# Mutating a minibinder against an archaeal Tfx-family protein

An arginine on a target helix stood out at this site, with two binder carboxylates pairing with its charge and other side chains packed against it. Lysines and a leucine-rich stretch lay nearby. The target was a Tfx-family DNA-binding protein from Archaeoglobaceae, possibly a single domain of it, and the binder was a helical protein of 86 residues.

Target sequence: MKVVDSLLTERQLEVYLRRLRGEKLEEIARDLGTTKSNISAIEKKAKRKIELAYNTVRLVEQLVDAQIVSIPPGIDLYEIPGIIYRKGDEMGIKIRYSGPELIKLLVERCGHKLRNREVTRQITVGIKENGEISLF

Starting binder: SETLAEMLLEALMEQFERYVAEHADGPQAPVLEDATPRFDFMFGDSDEPSFELSEEAEAAFDEILDEVERAALDALAERLIELKNQ

Backbone model:
Amino acid sequence: MKVVDSLLTERQLEVYLRRLRGEKLEEIARDLGTTKSNISAIEKKAKRKIELAYNTVRLVEQLVDAQIVSIPPGIDLYEIPGIIYRKGDEMGIKIRYSGPELIKLLVERCGHKLRNREVTRQITVGIKENGEISLF
Amino acid sequence: SETLAEMLLEALMEQFERYVAEHADGPQAPVLEDATPRFDFMFGDSDEPSFELSEEAEAAFDEILDEVERAALDALAERLIELKNQ
């Protein structure tokens, strides 16, 4: 059973909140007529869903009022800062990062989309009016 | 129109299916035999627990989930950008 408009079921929410309040797995298992192992699995499920929901909201916030630049496969890593700066110039916006800082962010955030300095999957760059950058 | 939660769940299912197809003959193939029911437990509406896996199998499944979740968020970003452009 789901809580209306939530990723969590009623059971998942109950277990999560009771654990957050410090209740032991054994206590919850007794109360709900199940095993300690089952409560642990439900807690793990709830925690993953909550973290994913947080990341989803953060994604939406990063895309709000951002100009989007798509970096296709085949582009060299060290060409990407120039692409971002050119887009910033078109927008009349000062990008808040140096070229080396942008490379560091690209490797940290999008390293799984890079191989030997080459983009292997599309990288999406969001440019905010304040010069902040989001990378996906 | 779809809700954000519906789009996220659709992306998760699609990326999990892609992962399974891409790794069916790879080193994680043994873990993938049990992955579908465990994925359904993790992201479905069921409160039925999965059976315990060994510590090694749990870690392997967690790596699968991490990769699938990351891919799903990437796919969701692309869809949100498409909707923004409508």
């Amino acid at each position: 059973m789901k809580v209306v408009d939530s990723l969590l079921t009623e059971r998942q929410l109950e277990v999560y909140l009771r654990r957050l309040r410090g209740e032991k797995l054994e206590e919850i298992a007794r109360d709900l007529g199940t095993t300690k192992s089952n409560i642990s699995a439900i807690e793990k499920k709830a925690k993953r869903k909550i973290e994913l929901a947080y990341n989803t909201v953060r994604l939406v916030e990063q895309l709000v009022d951002a100009q989007i630049v798509s970096i296709p496969p085949g582009i060299d890593l060290y060409e990407i800062p120039g692409i971002i700066y050119r887009k910033g110039d078109e927008m009349g916006i000062k990008i808040r990062y140096s070229g080396p800082e942008l490379i560091k962010l690209l490797v940290e955030r999008c390293g799984h989309k890079l191989r030997n300095r080459e983009v292997t999957r599309q990288i999406t760059v969001g440019i905010k009016e304040n010069g902040e950058i989001s990378l996906f | 129109s779809e809700t954000l939660a519906e789009m996220l769940l659709e992306a998760l299912m699609e990326q999990f299916e892609r992962y399974v197809a891409e790794h069916a003959d790879g080193p994680q193939a043994p873990v993938l035999e049990d992955a579908t029911p465990r994925f359904d437990f993790m992201f479905g509406d069921s409160d039925e627990p999965s059976f315990e896996l060994s510590e090694e199998a749990e870690a392997a499944f967690d790596e699968i989930l991490d990769e699938v979740e990351r891919a799903a968020l990437d796919a969701l970003a692309e869809r949100l950008i498409e909707l923004k452009n409508q």

All structures and binding outcomes here were predicted, with no affinity measurements behind them. Every mutation was made in the binder, on the best design so far.

## p.Ile81Asp

With p.Ile81Asp, the design ranked level with the start and was not kept. Ile81, in the binder's third helix, had packed against the target's Leu63 and Ile68, whereas aspartate reached only Ile68. Tolerance of a charge suggested that this hydrophobic contact contributed little.

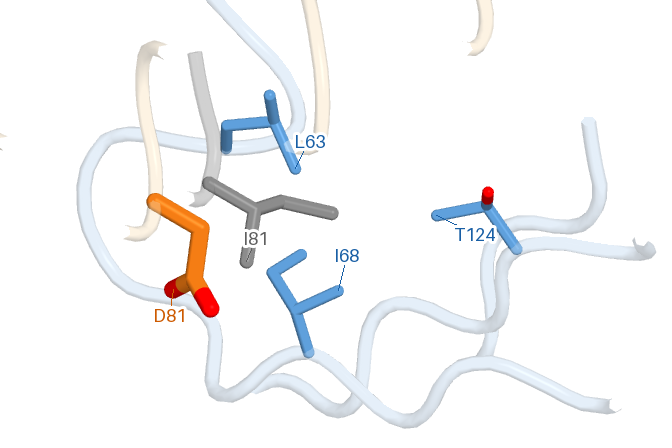
Close-up of p.Ile81Asp, with the old side chain gray, the new one orange and target residues Leu63, Ile68 and Thr124 blue. Here and below, any dashes link polar atoms that lie close in one sampled model; the description keeps to bonds found in a majority of the models.

## p.Glu69Asp and p.Leu73Lys

Combining p.Glu69Asp and p.Leu73Lys gave a far poorer predicted binder, which could not be placed reliably on the target. In the third helix, Glu69 had formed a salt bridge with the target's Arg48, and both residues had packed against its Leu52, with Leu73 also meeting Thr56. Shortening the acid or charging a hydrophobic contact could each have been responsible.

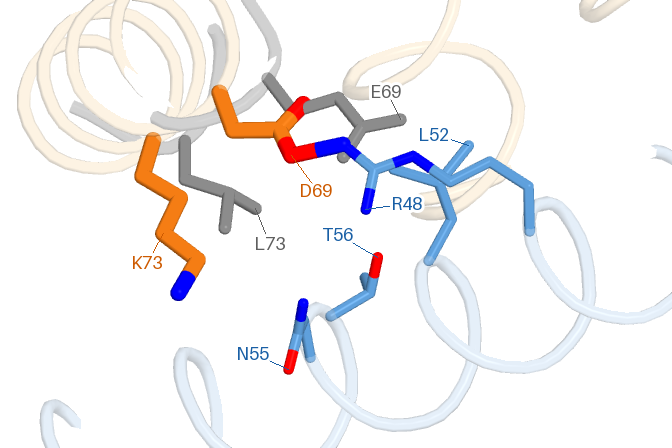
The p.Glu69Asp and p.Leu73Lys mutations beside target Arg48, Leu52, Asn55 and Thr56.

## p.Leu4Lys

Predicted affinity was far lower with p.Leu4Lys. Leu4, in the first helix, had rested on the target's Thr56 and Val60, while lysine made no lasting contact. This largely nonpolar patch probably needed a hydrophobic partner and offered nothing to offset burying a charge.

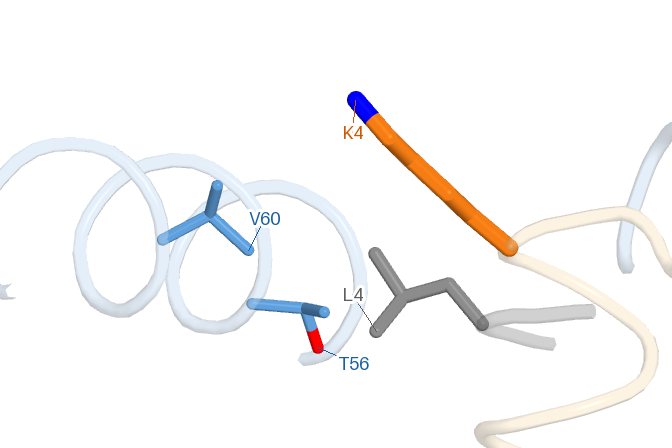
Close-up of p.Leu4Lys with target Thr56 and Val60.

## p.Leu8Ile

The p.Leu8Ile design ranked about the same as the start, which remained the best design so far. Both isomers packed from the first helix onto the target's Leu52, so the branching of this side chain seemed to matter little.

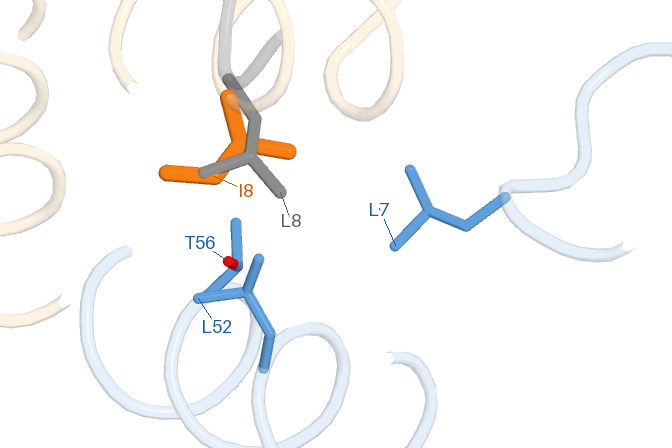
The p.Leu8Ile mutation near target Leu7, Leu52 and Thr56.

## p.Met42Gln and p.Ile81Leu

Together, p.Met42Gln and p.Ile81Leu ranked far lower and left the binding pose uncertain. Met42, in the second helix, had lain against the target's Lys45 and Arg48, whose long carbon stems can accommodate a nonpolar neighbour. Since position 81 had tolerated aspartate, the polar glutamine was the likelier cause, although it was not tested alone.

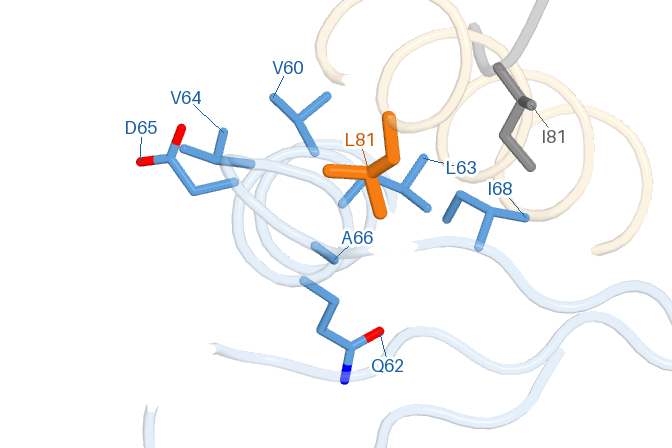
The p.Ile81Leu variant laid onto the earlier design's pose, near target Val60, Leu63, Ala66 and Ile68.

## p.Leu8Glu and p.Lys84Leu

The design carrying p.Leu8Glu and p.Lys84Leu was a poorer predicted binder. Glu8 left the target's Leu52 for its Leu7 and Thr56, hydrogen-bonding to the latter. Near the end of the third helix, Lys84 had donated hydrogen bonds to the target backbone at Leu63 and Ala66, which a leucine side chain cannot do. Either loss might have outweighed the new bond.

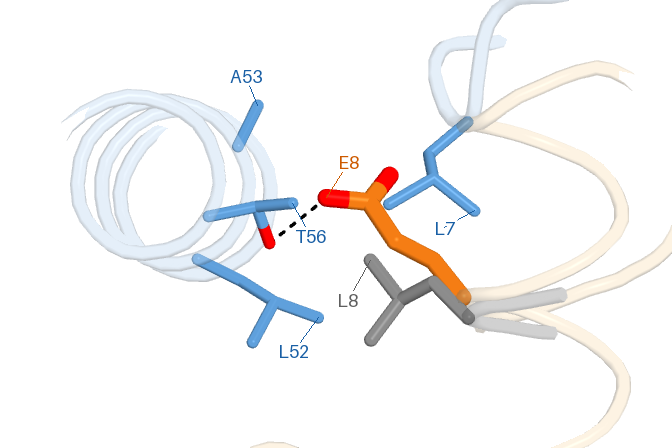
Close-up of p.Leu8Glu with target Leu7, Leu52, Ala53 and Thr56.

## p.Leu76Phe

Predicted affinity was essentially unchanged by p.Leu76Phe, and it was not adopted. The larger side chain, on the third helix, kept the target's Leu59 and added its Thr56, but the binder's Leu4 lost Thr56. One contact may simply have replaced another.

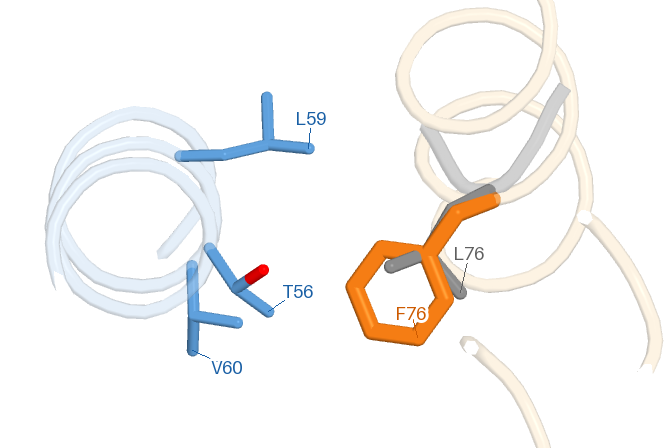
The p.Leu76Phe mutation beside target Thr56, Leu59 and Val60.

## p.Phe43Leu

Introducing p.Phe43Leu left the ranking much as it was, so the start was retained. Phe43, in the second helix, had only grazed the target's Lys49 and Leu52, and leucine similarly brushed its Lys45 and Lys49. The ring appeared dispensable in this design.

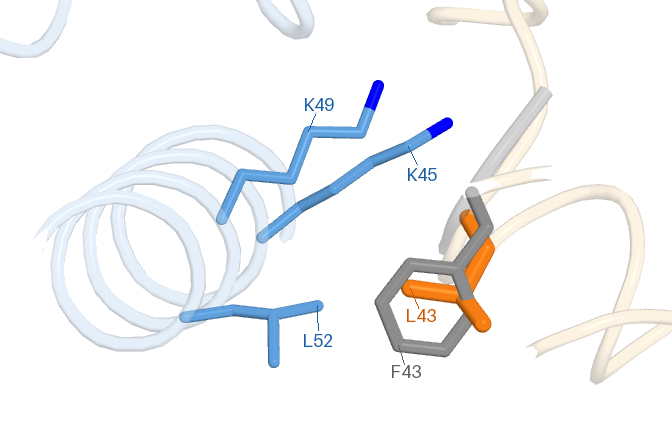
Close-up of p.Phe43Leu with target Lys45, Lys49 and Leu52.

## p.Arg18Ala

The p.Arg18Ala design ranked higher and became the best design so far. Arg18, in the first helix, had held a positive charge near the target's Arg121. Alanine made no stable contact, so relief of repulsion was the likely benefit. Elsewhere, the binder's Met42 gained a backbone hydrogen bond to the target's Lys49, and its Phe43 settled against target Leu52.

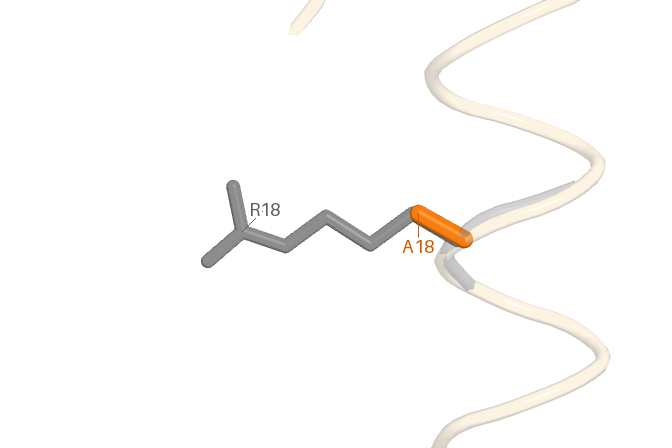
Close-up of p.Arg18Ala, with no target residue near enough to be drawn.

## p.Asp74Tyr and p.Lys84Met

Adding p.Asp74Tyr and p.Lys84Met to the Ala18 design lowered predicted affinity. The third helix lost both the salt bridge from Asp74 to the target's Lys113 and the hydrogen bonds from Lys84 to the target backbone. The uncharged replacements made only glancing contacts, probably poor compensation, though the cost could not be divided between them.

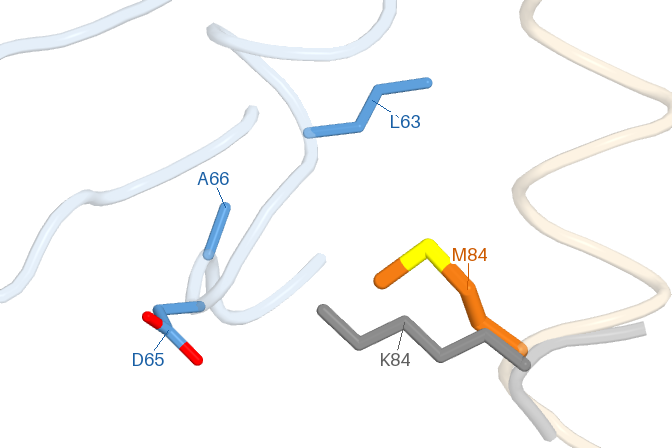
The p.Lys84Met mutation near target Leu63, Asp65 and Ala66.

## p.Ser46Asp and p.Ile81Trp

A poorer predicted binder resulted from p.Ser46Asp with p.Ile81Trp. Loop residue 46 kept its backbone hydrogen bond to the target's Lys45. Ile81 had touched target Leu63, Ile68 and Thr124, but tryptophan retained only Ile68. Aspartate at 81 had shed packing without penalty, so the ring's bulk or the new loop charge may have mattered more.

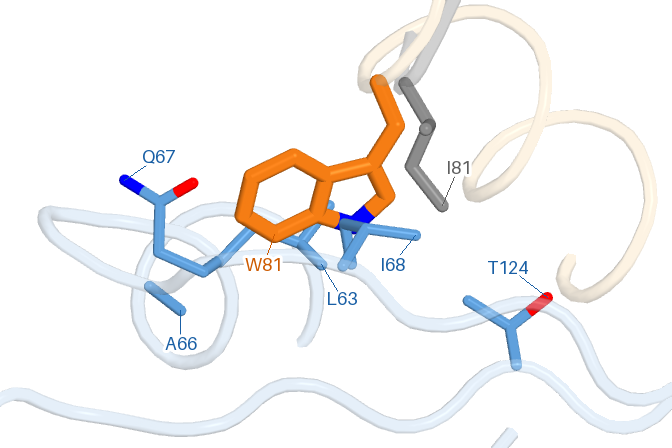
Close-up of p.Ile81Trp with target Leu63, Ala66, Gln67, Ile68 and Thr124.

## p.Glu48Asp and p.Asp62Glu

With p.Glu48Asp and p.Asp62Glu, the design ranked lower. In the third helix, Glu62 kept the salt bridge to the target's Lys44 and added one to its Arg48. In the binder's loop, however, Asp48 lost faint contacts with target Thr34 and Asn38, and neighbouring Asp47 lost its hold on target Ile42 and Lys45. Disturbance of the loop may have outweighed the extra bridge.

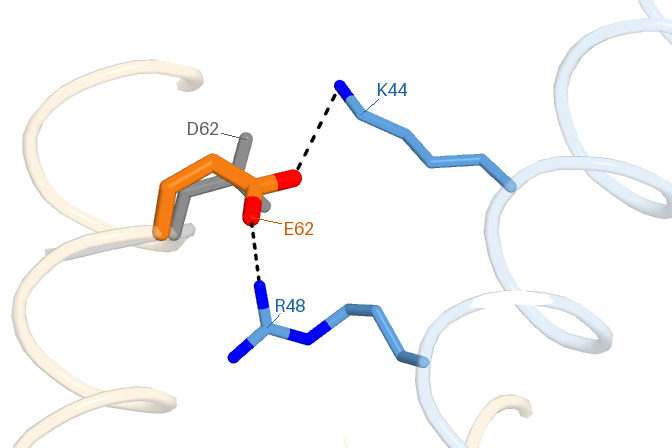
The p.Asp62Glu mutation beside target Lys44 and Arg48.

## p.Ala5Val and p.Leu73Ile

Predicted affinity fell with p.Ala5Val and p.Leu73Ile. Ala5 had scarcely met the target, while valine packed from the first helix onto its Asp5 and Leu7. Ile73 kept target Leu52 but lost Thr56, as did the binder's Leu8. Reduced packing on Thr56 was one possible cause, and both new residues, being beta-branched, also suit helices less well.

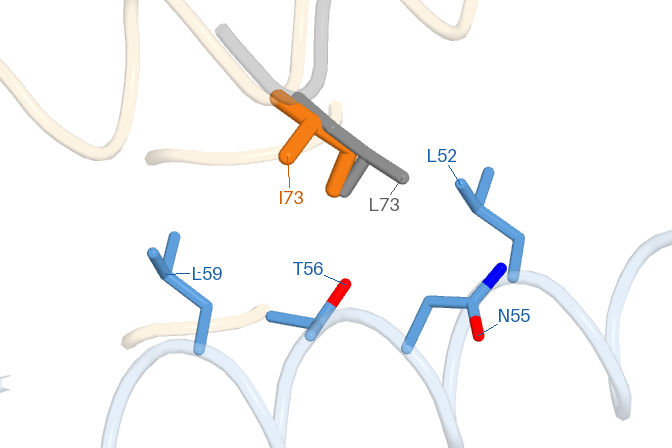
Close-up of p.Leu73Ile with target Leu52, Asn55, Thr56 and Leu59.

## p.Ile81Val

The p.Ile81Val design ranked alongside the Ala18 design and did not replace it. The shorter side chain kept the target's Ile68 but gave up its Leu63 and Thr124, again suggesting that full packing here was optional.

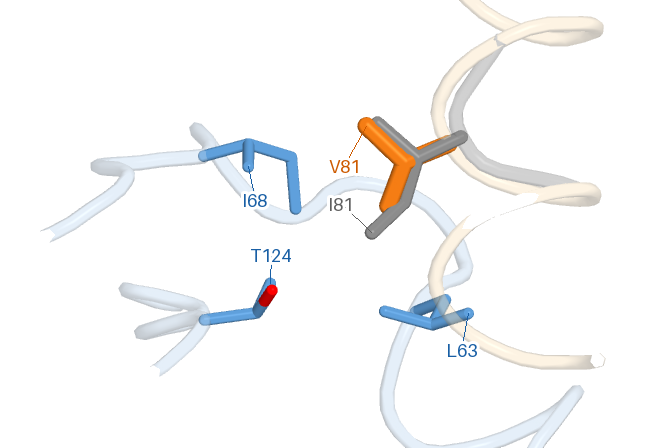
The p.Ile81Val mutation near target Leu63, Ile68 and Thr124.

## p.Pro49Val and p.Ala71Asp

Pairing p.Pro49Val with p.Ala71Asp produced a better predicted binder, and both were carried forward. In the loop, Val49 still packed on the target's Asn38 and added a backbone hydrogen bond to it, plausibly through the amide hydrogen that proline lacks. In the third helix, where Ala71 had made no consistent contact, aspartate formed a salt bridge with the target's Arg121. Either or both could have supplied the gain.

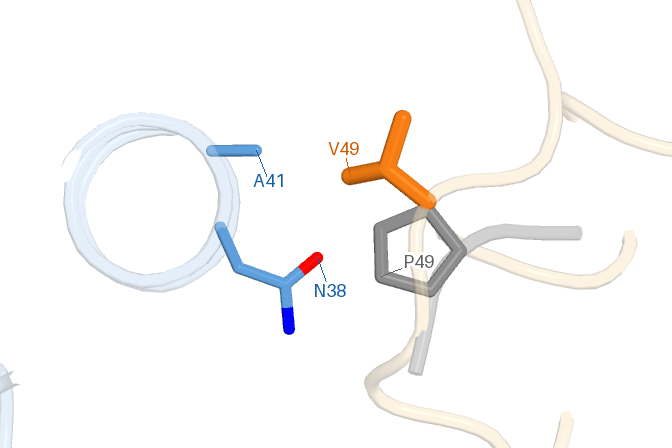
Close-up of p.Pro49Val with target Asn38 and Ala41.

## p.Ile81Val with Val49 and Asp71 present

On the updated design, p.Ile81Val left predicted affinity about the same and was not kept. Valine touched the target's Leu63 and Ile68 just as isoleucine had, so the extra carbon apparently added little.

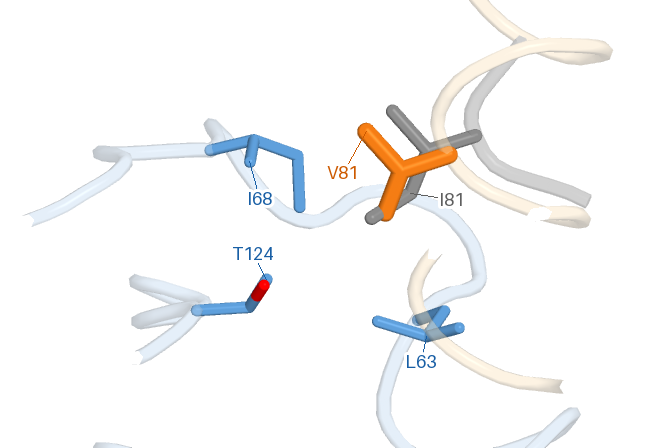
The p.Ile81Val mutation beside target Leu63, Ile68 and Thr124.

## What the predictions favored at this site

The best design overall carried p.Arg18Ala, p.Pro49Val and p.Ala71Asp. It ranked far higher than the start, and its interface was predicted with confidence.

Final binder: SETLAEMLLEALMEQFEAYVAEHADGPQAPVLEDATPRFDFMFGDSDEVSFELSEEAEAAFDEILDEVERDALDALAERLIELKNQ

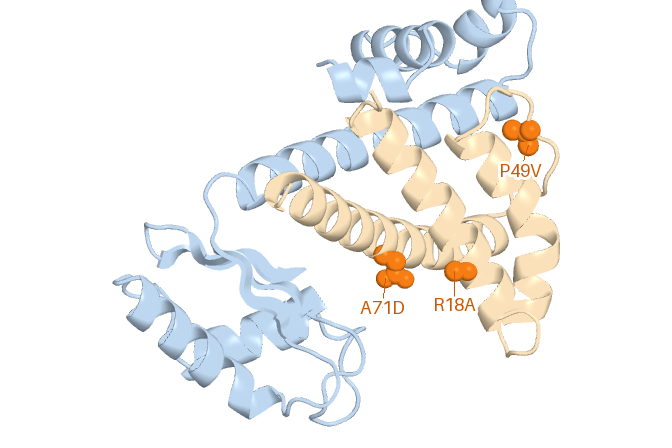
The whole final complex, with the target pale blue, the binder pale orange and side chains that differ from the start as orange spheres.

The predictions favored hydrophobic side chains along the target's Leu52, Thr56, Leu59 and Val60. Binder Leu4 had the clearest support, while the case for Leu73, and for Met42 against the target's Lys45 and Arg48, rested on paired mutations. Binder position 8 accepted leucine or isoleucine, positions 43 and 76 took leucine or phenylalanine, and position 81 tolerated valine and even aspartate.

Around that core, the favored design met positive charges with acids: binder Glu58, Asp62, Asp66 and Glu69 at target Lys44 and Arg48, Asp47 at target Lys45, Asp74 at target Lys113, and Asp71 at target Arg121. It also offered hydrogen bonds from the Val49 backbone to target Asn38 and from Lys84 to the target backbone.

The predictions argued most directly against lysine at binder position 4 and a positive charge near the target's Arg121. Less certainly, they disfavored polar replacements for binder Leu8, Met42 or Leu73, and nonpolar ones for Lys84.